Mutating a nanobody against a Thermicanus diphosphokinase

The target is 2-amino-4-hydroxy-6-hydroxymethyldihydropteridine diphosphokinase from Thermicanus: MDEAGEKVYISFGSNQGDRLGCLGKGLLLLNLHREISISRISSVYETDPVGYLEQPLFYNMVAEARTTLSPQALLSFLLEVERKLGRVRIMKNGPRTLDLDLLLYGDRLIREENLFVPHPRLHERAFVIVPLWELEPTLLLPHLGKSVDEIKNEIGEAGVRRVPLL

The starting nanobody, numbered sequentially along its chain, is: QVQLVETGGGLVQPGGSLRLSCAASGFKFNILGIGWARQVPGKGLEWVSYIDGGGGTDYQDSVKGRFTISRDNAKSTVYLQMNSLKPEDTAVYYCATLSFNLETRELSQSWGQGTQVTVSS

A model of the two together, with the target as the first chain:
């Protein structure tokens, strides 16, 4: 349908408040942007926190989208969405948090001030690799020359569980 | 399939109120919730308000305190109560949700046909 623009992958994460609701709001807000079209989403995965054990478990997912925004403009918009959803704090619903990360922008390697795509440690993060594998196991990670399937086989799925809600 | 039909638009003076309704079907795919967006003349489409499957609500800053989104599960209807309306609220209002195919993981937006709200003296 819309074949203009670059194919991108965006990681969603939430571990506060209505986690699923926050992911849904993020999806809606991104898809309302004229230059962003989300085409697919992974399952939602419940994932263990890294480091501090006393924080709530995360919900993580990955979205595949197309965009005509530059990488910098896309990042700016993702930060705007995070700020908007994370800044709404009401007592009865508690704090809300949404983390949005630009994982891949076409096959490009981007190393600029405050923008590293793919993230240099992407391949170490099961909570990103597993959902990405679900969407596109043959996808080649440009910074490593390996497929997502190869990386998933190397790092495993420890601490990552598919949520059967979707 | 999710189907959405909006009603309740019209012409109102500044400071007035309107209540928009969005009749929805196909709730099985609507665990991500239902929201309202508006097409403002001369501007793009912008988000207005959102209610998720668990009943949590959120609002764009410019309408916070004036607009209230709610849901009546018995009627399969989502409402947007709009109070203290301003000329800049003039827009075509759409309800929208995300439709999702479990087998292909494909996501698409489902939109209603829209209802015109005009705030003018």
């Amino acid at each position: 349908m819309d074949e203009a623009g670059e194919k991108v992958y965006i990681s969603f994460g939430s571990n506060q408040g209505d986690r699923l609701g926050c992911l849904g709001k993020g999806l809606l807000l991104l898809n309302l942007h004229r230059e962003i079209s989300i085409s697919r989403i992974s399952s939602v995965y419940e994932t263990d926190p890294v480091g501090y054990l006393e924080q709530p478990l995360f919900y993580n997912m990955v979205a595949e989208a197309r965009t005509t925004l530059s990488p910098q403009a896309l990042l700016s918009f993702l930060l705007e969405v995070e700020r908007k959803l994370g800044r709404v704090r009401i007592m009865k619903n508690g704090p809300r948090t949404l983390d949005l990360d630009l994982l891949l922008y076409g096959d490009r390697l981007i190393r600029e001030e405050n923008l590293f795509v793919p993230h240099p440690r992407l391949h170490e993060r099961a909570f990103v690799i597993v959902p990405l594998w679900e969407l596109e196991p043959t996808l080649l990670l440009p910074h490593l020359g390996k497929s997502v399937d190869e990386i998933k086989n190397e790092i495993g799925e420890a601490g990552v569980r598919r949520v059967p809600l979707l | 399939q999710v189907q959405l039909v909006e009603t309740g638009g019209g012409l109102v003076q500044p400071g007035g109120s309107l209540r928009l309704s969005c009749a929805a079907s196909g709730f099985k795919f609507n665990i991500l919730g239902i929201g309202w967006a508006r097409q403002v003349p001369g501007k793009g489409l912008e988000w207005v308000s959102y209610i998720d499957g668990g009943g949590g609500t959120d609002y764009q800053d410019s309408v916070k305190g004036r607009f209230t989104i709610s849901r009546d599960n018995a009627k399969s209807t989502v409402y947007l109560q709009m109070n203290s309306l301003k000329p800049e609220d003039t827009a075509v209002y759409y309800c929208a949700t995300l439709s999702f195919n479990l087998e292909t993981r494909e996501l698409s937006q489902s939109w209603g046909q829209g209802t015109q709200v005009t705030v003018s003296s």

All structures and outcomes here are computed predictions, not experimental measurements.

The first design, Q109→T, is a better predicted binder than the start. In the binder's CDR3, glutamine only grazes the target's N31 and L32, whereas threonine hydrogen bonds to N31. A short, less flexible side chain may hold its polar group in place more easily. The binder's D58 also gains a salt bridge to the target's K25, while its R105 stops packing against the target's S43. This design becomes the running best.

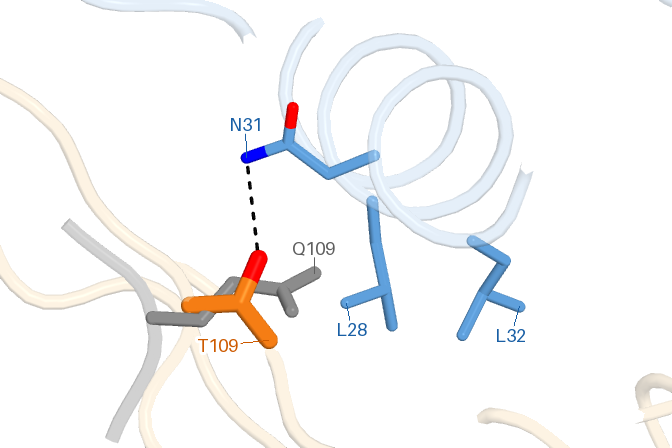
Q109→T near the target's L28, N31 and L32, with the old side chain gray, the new one orange and target residues blue. Throughout, dashed lines are the polar contacts of just the one model drawn; the text goes by what most predictions agree on, which may be fewer bonds.

I31→Y + L32→M + L107→F gives a far poorer predicted binder, with no reliable placement on the target. Beforehand, I31 in CDR1 rests on the target's L20, L165 and L166, and the neighboring L32 brushes the target's G24. L107 in CDR3 lies against the target's I38 and I41 and bonds backbone to backbone with S39. Larger or longer side chains may crowd these surfaces, but no single mutation can be blamed.

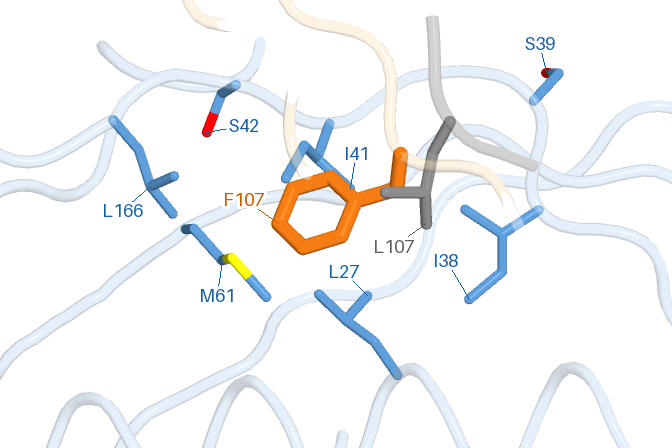
L107→F laid onto the earlier pose, near the target's I38, S39 and I41.

With Y50→F, the nanobody is a better predicted binder. This CDR2 tyrosine packs against the target's K25 and L28 and hydrogen bonds to the K25 backbone. Phenylalanine gives up that bond, keeps the packing and also reaches G24. Glycine leaves room on a helix for a flat ring, and the closer fit may outweigh the lost bond in this setting. F50 joins T109 in the running best.

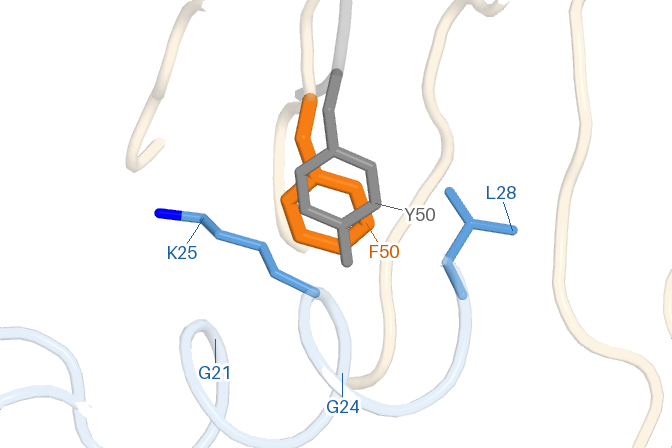
Y50→F beside the target's G21, G24, K25 and L28.

Next comes L98→M + R105→V + S108→D, all in CDR3, a far poorer predicted binder that the model cannot position with confidence. In the running best, L98 covers the target's L27 and L28, and S108 just reaches its N31. R105 forms a salt bridge with the target's E134, packs against R40 and L135, and hydrogen bonds to the backbone of I41 and S42. Valine has neither arginine's reach nor its charge, a plausible cost, though the other mutations may matter too.

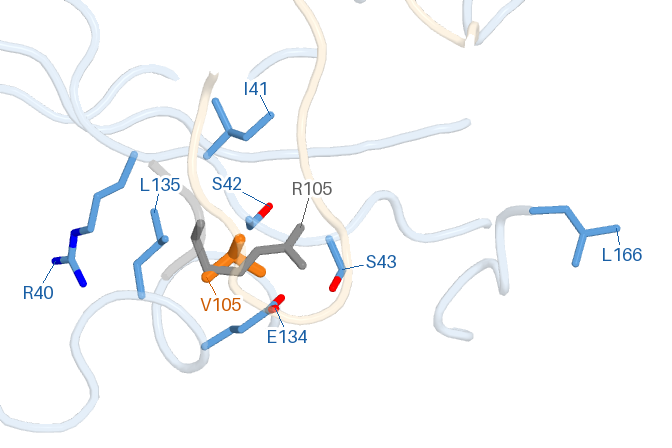
R105→V among the target's R40, I41, S42, E134 and L135.

L32→V in CDR1 makes a far poorer predicted binder. Here the binder's leucine spans the target's G24 and L166, but the shorter valine touches only G24. The binder's I31 and F100 also lose their hold on the target's L165 and L166, respectively. New packing elsewhere does not compensate, and the binder's K64 ends up near the like-charged R87 of the target. Leucine's length seems to help secure the target's greasy C-terminal tail.

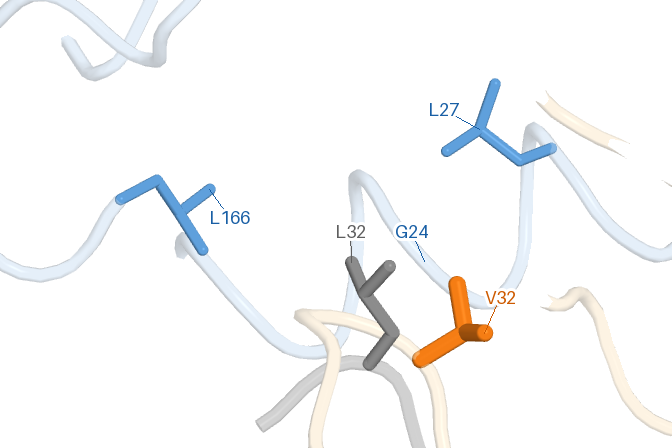
L32→V with the target's G24, L27 and L166.

The combination I31→D + F50→Y + S108→K is a far poorer predicted binder. D31 loses isoleucine's contacts with the target's L20, L165 and L166, Y50 no longer covers G24, and K108 finds no lasting partner. The binder's F100 and R105 also slip off the target's L166 and L135. The lost nonpolar packing may explain the result, without showing which mutation is responsible.

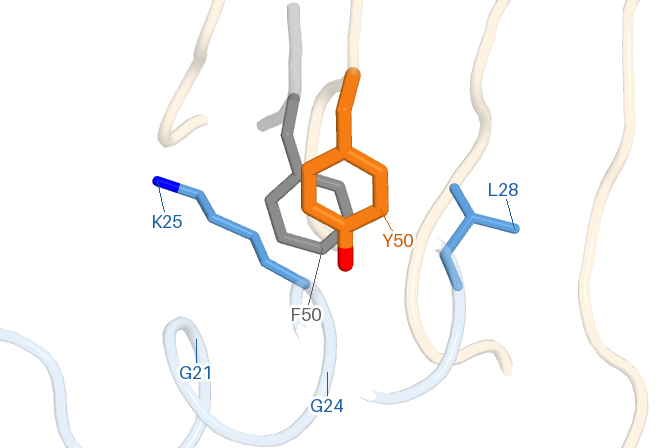
F50→Y next to the target's G21, G24, K25 and L28.

On its own, F50→Q yields a far poorer predicted binder, with no dependable bound arrangement. Flexible, polar glutamine lacks the broad face that phenylalanine lays across the target's G24, K25 and L28. Since tyrosine also packs here, the aromatic ring is probably what counts.

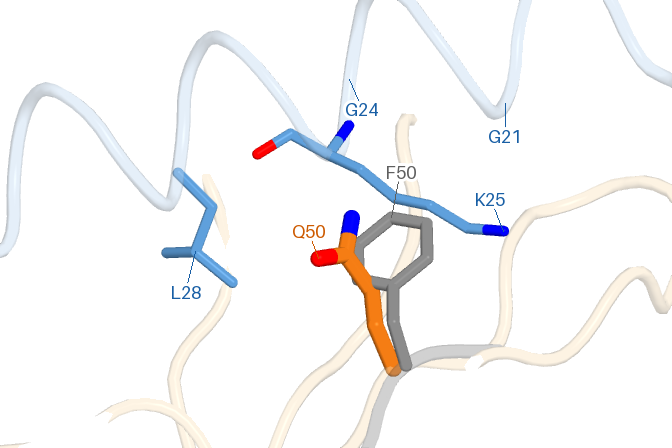
F50→Q facing the target's G24, K25 and L28.

F50→Y + D52→S + G56→S, all in CDR2, produces a better predicted binder. The binder's D52 had sat against the target's D18, negative charge beside negative charge. S52 hydrogen bonds to D18 instead, as does S56, where glycine had made no lasting contact. Y50 now packs against the target's G21, G24 and K25 and bonds to the backbone of G21 and K25. Trading repulsion for hydrogen bonds is a likely benefit, although the credit belongs to the set. All three mutations carry forward into the running best.

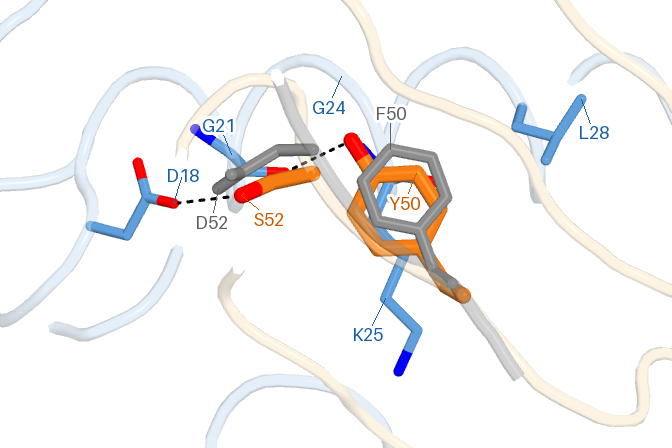
F50→Y and D52→S near the target's D18, G21, G24 and K25.

G54→S leaves the nanobody about as good a predicted binder as the running best. Glycine in this CDR2 position skims the target's D18, and serine hydrogen bonds to it. With S52 and S56 already engaging that aspartate, another donor may add little. G54 stays.

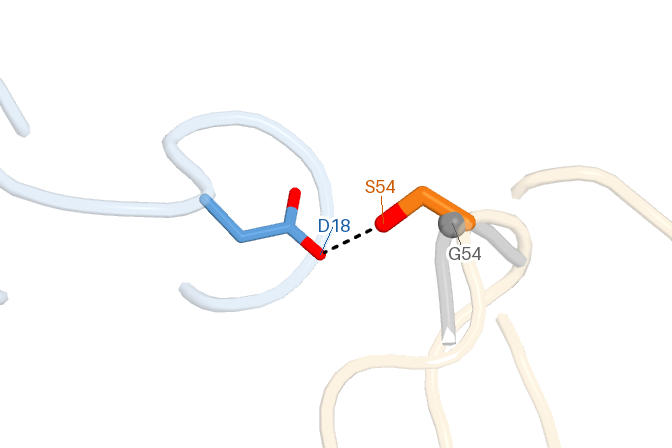
G54→S beside the target's D18.

I31→D, this time alone, gives a comparable predicted binder. Isoleucine's packing against the target's L20, L165 and L166 shrinks to a faint touch on L20, and the contacts do not explain why this costs so little. I31 is kept, but it looks dispensable in this background, which cautions against blaming D31 for the earlier combination's result.

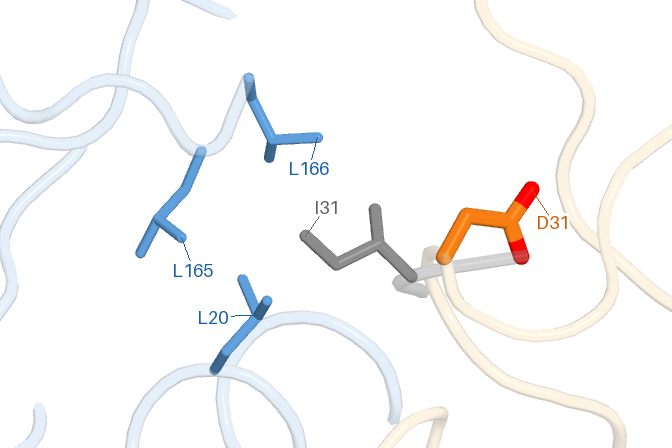
I31→D near the target's L20, L165 and L166.

After S56→A, the design is a similar predicted binder. Alanine still leans on the target's D18 but cannot hydrogen bond to it, suggesting that this bond is not essential while S52 supplies its own. The running best retains S56.

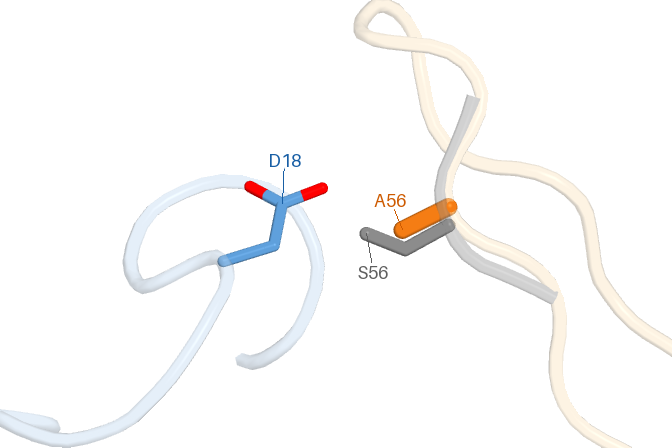
S56→A next to the target's D18.

I31→L is an equally good predicted binder, or close to it. Leucine covers the target's L20, L165 and L166 just as isoleucine does, while the binder's L107 loses touch with the target's L27. The position again appears tolerant, and the mutation is not adopted.

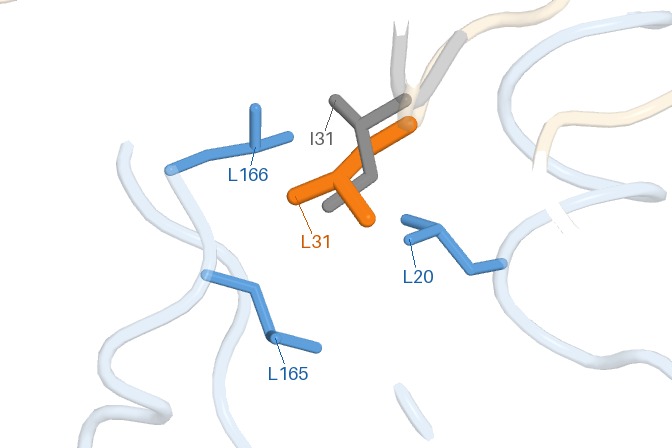
I31→L against the target's L20, L165 and L166.

G35→I in CDR1 makes neither a better nor a poorer predicted binder. Isoleucine packs against the target's L28, which glycine hardly reaches. The binder's L32 gains the target's G24, but its L107 loses the target's L27. These shifts may cancel out, and the running best stands.

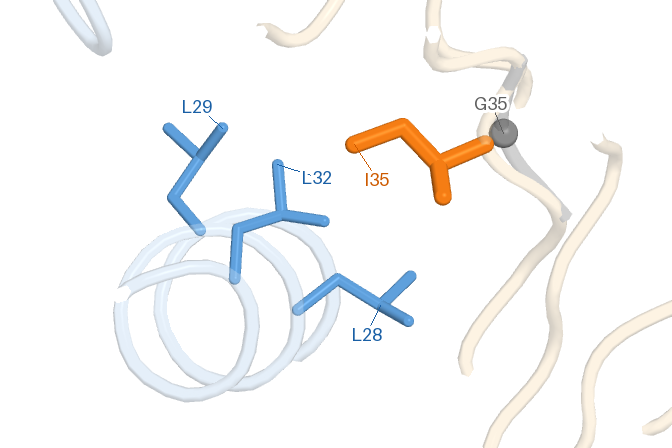
G35→I near the target's L28, L29 and L32.

A poorer predicted binder comes from S52→L + D58→L + L102→V. L52 trades the hydrogen bond to the target's D18 for packing on G24 and K25. L58, also in CDR2, gives up the K25 salt bridge and spreads over K25, L28 and L29, while V102 in CDR3 loses the target's L166. The nanobody shifts, bringing its W47 and Y50 onto the target's L32 and loosening CDR1 from L20, L165 and L166. The added greasy contact apparently cannot replace what is lost.

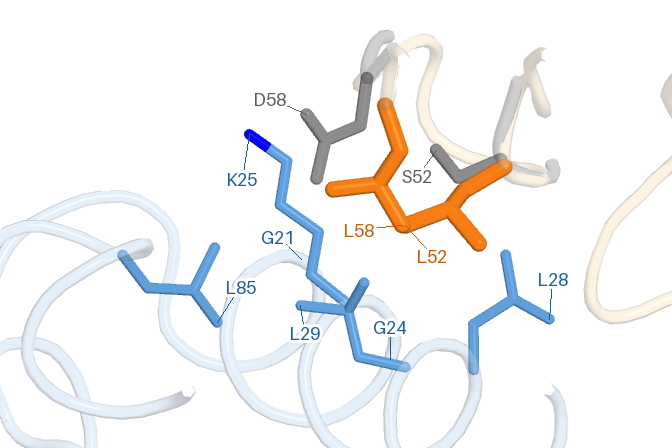
D58→L and S52→L near the target's G24, K25, L28 and L29, with the old binder laid onto the new pose.

With S56→Y, the design is much the same as a predicted binder. Tyrosine drops the hydrogen bond to the target's D18 and packs against D18, G21 and C22. Position 56 seems to accept small and large side chains alike, and serine remains.

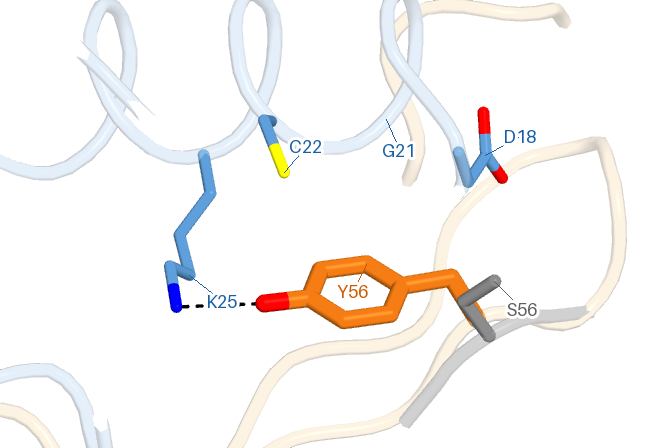
S56→Y beside the target's D18, G21 and C22.

S52→L + R105→Y + S108→R results in a far poorer predicted binder. L52 packs against the target's G21 and K25 instead of bonding to D18, and R108 makes no stable contact. Y105 keeps the backbone pairing with the target's I41 and hydrogen bonds to E134, but loses the salt bridge and arginine's other bonds to the I41 and S42 backbone. Packing by the binder's Y50, S56 and F100 also thins. The lost polar interactions are plausible causes, though none is isolated.

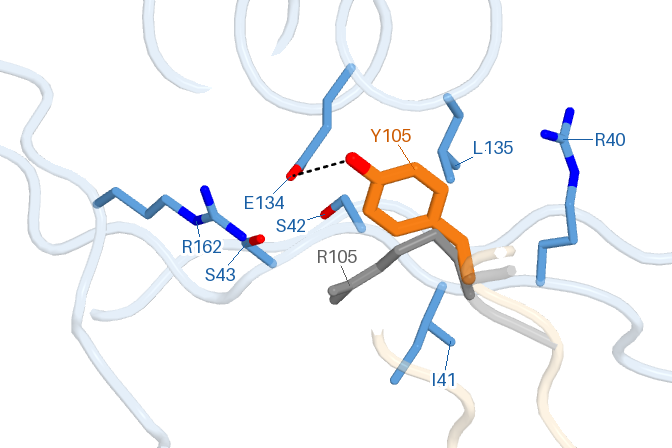
R105→Y among the target's R40, I41, S42, E134 and L135.

The best design overall differs from the start by D52→S + G56→S + Q109→T, with tyrosine back at position 50. It is a far better predicted binder than the start, with a confidently modelled interface: QVQLVETGGGLVQPGGSLRLSCAASGFKFNILGIGWARQVPGKGLEWVSYISGGGSTDYQDSVKGRFTISRDNAKSTVYLQMNSLKPEDTAVYYCATLSFNLETRELSTSWGQGTQVTVSS

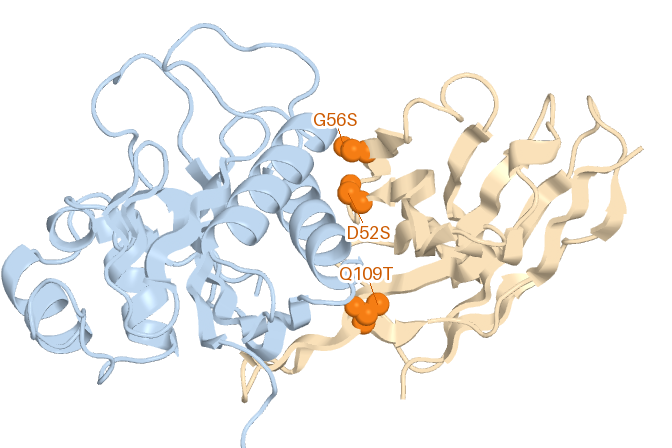
The final complex, with the target pale blue, the binder pale orange and side chains that differ from the start as orange spheres.

Along the target's helix from G21 to N31, the predictions favor an aromatic ring at binder position 50, D58 opposite the target's K25 and threonine at 109 bonding to its N31. Beside the target's D18, they favor a small, neutral hydrogen bond donor at binder position 52. They also favor leucine at binder position 32, reaching the target's L166 alongside F100 and L102 from CDR3.

The rest of the modelled CDR3 grip comes from nonpolar L98 and L107 on the target's L27, L28, I38 and I41, backbone pairing with its S39 and I41, and R105 reaching its E134. Binder positions 31, 35, 54 and 56 tolerate the single mutations tried, without gain.

The clearest things to avoid are glutamine at binder position 50 and valine at 32. Aspartate or leucine at 52, losing the charge at 58 or 105, and adding a charge at 108 also look unfavorable in the predictions, though that evidence comes only from combined mutations.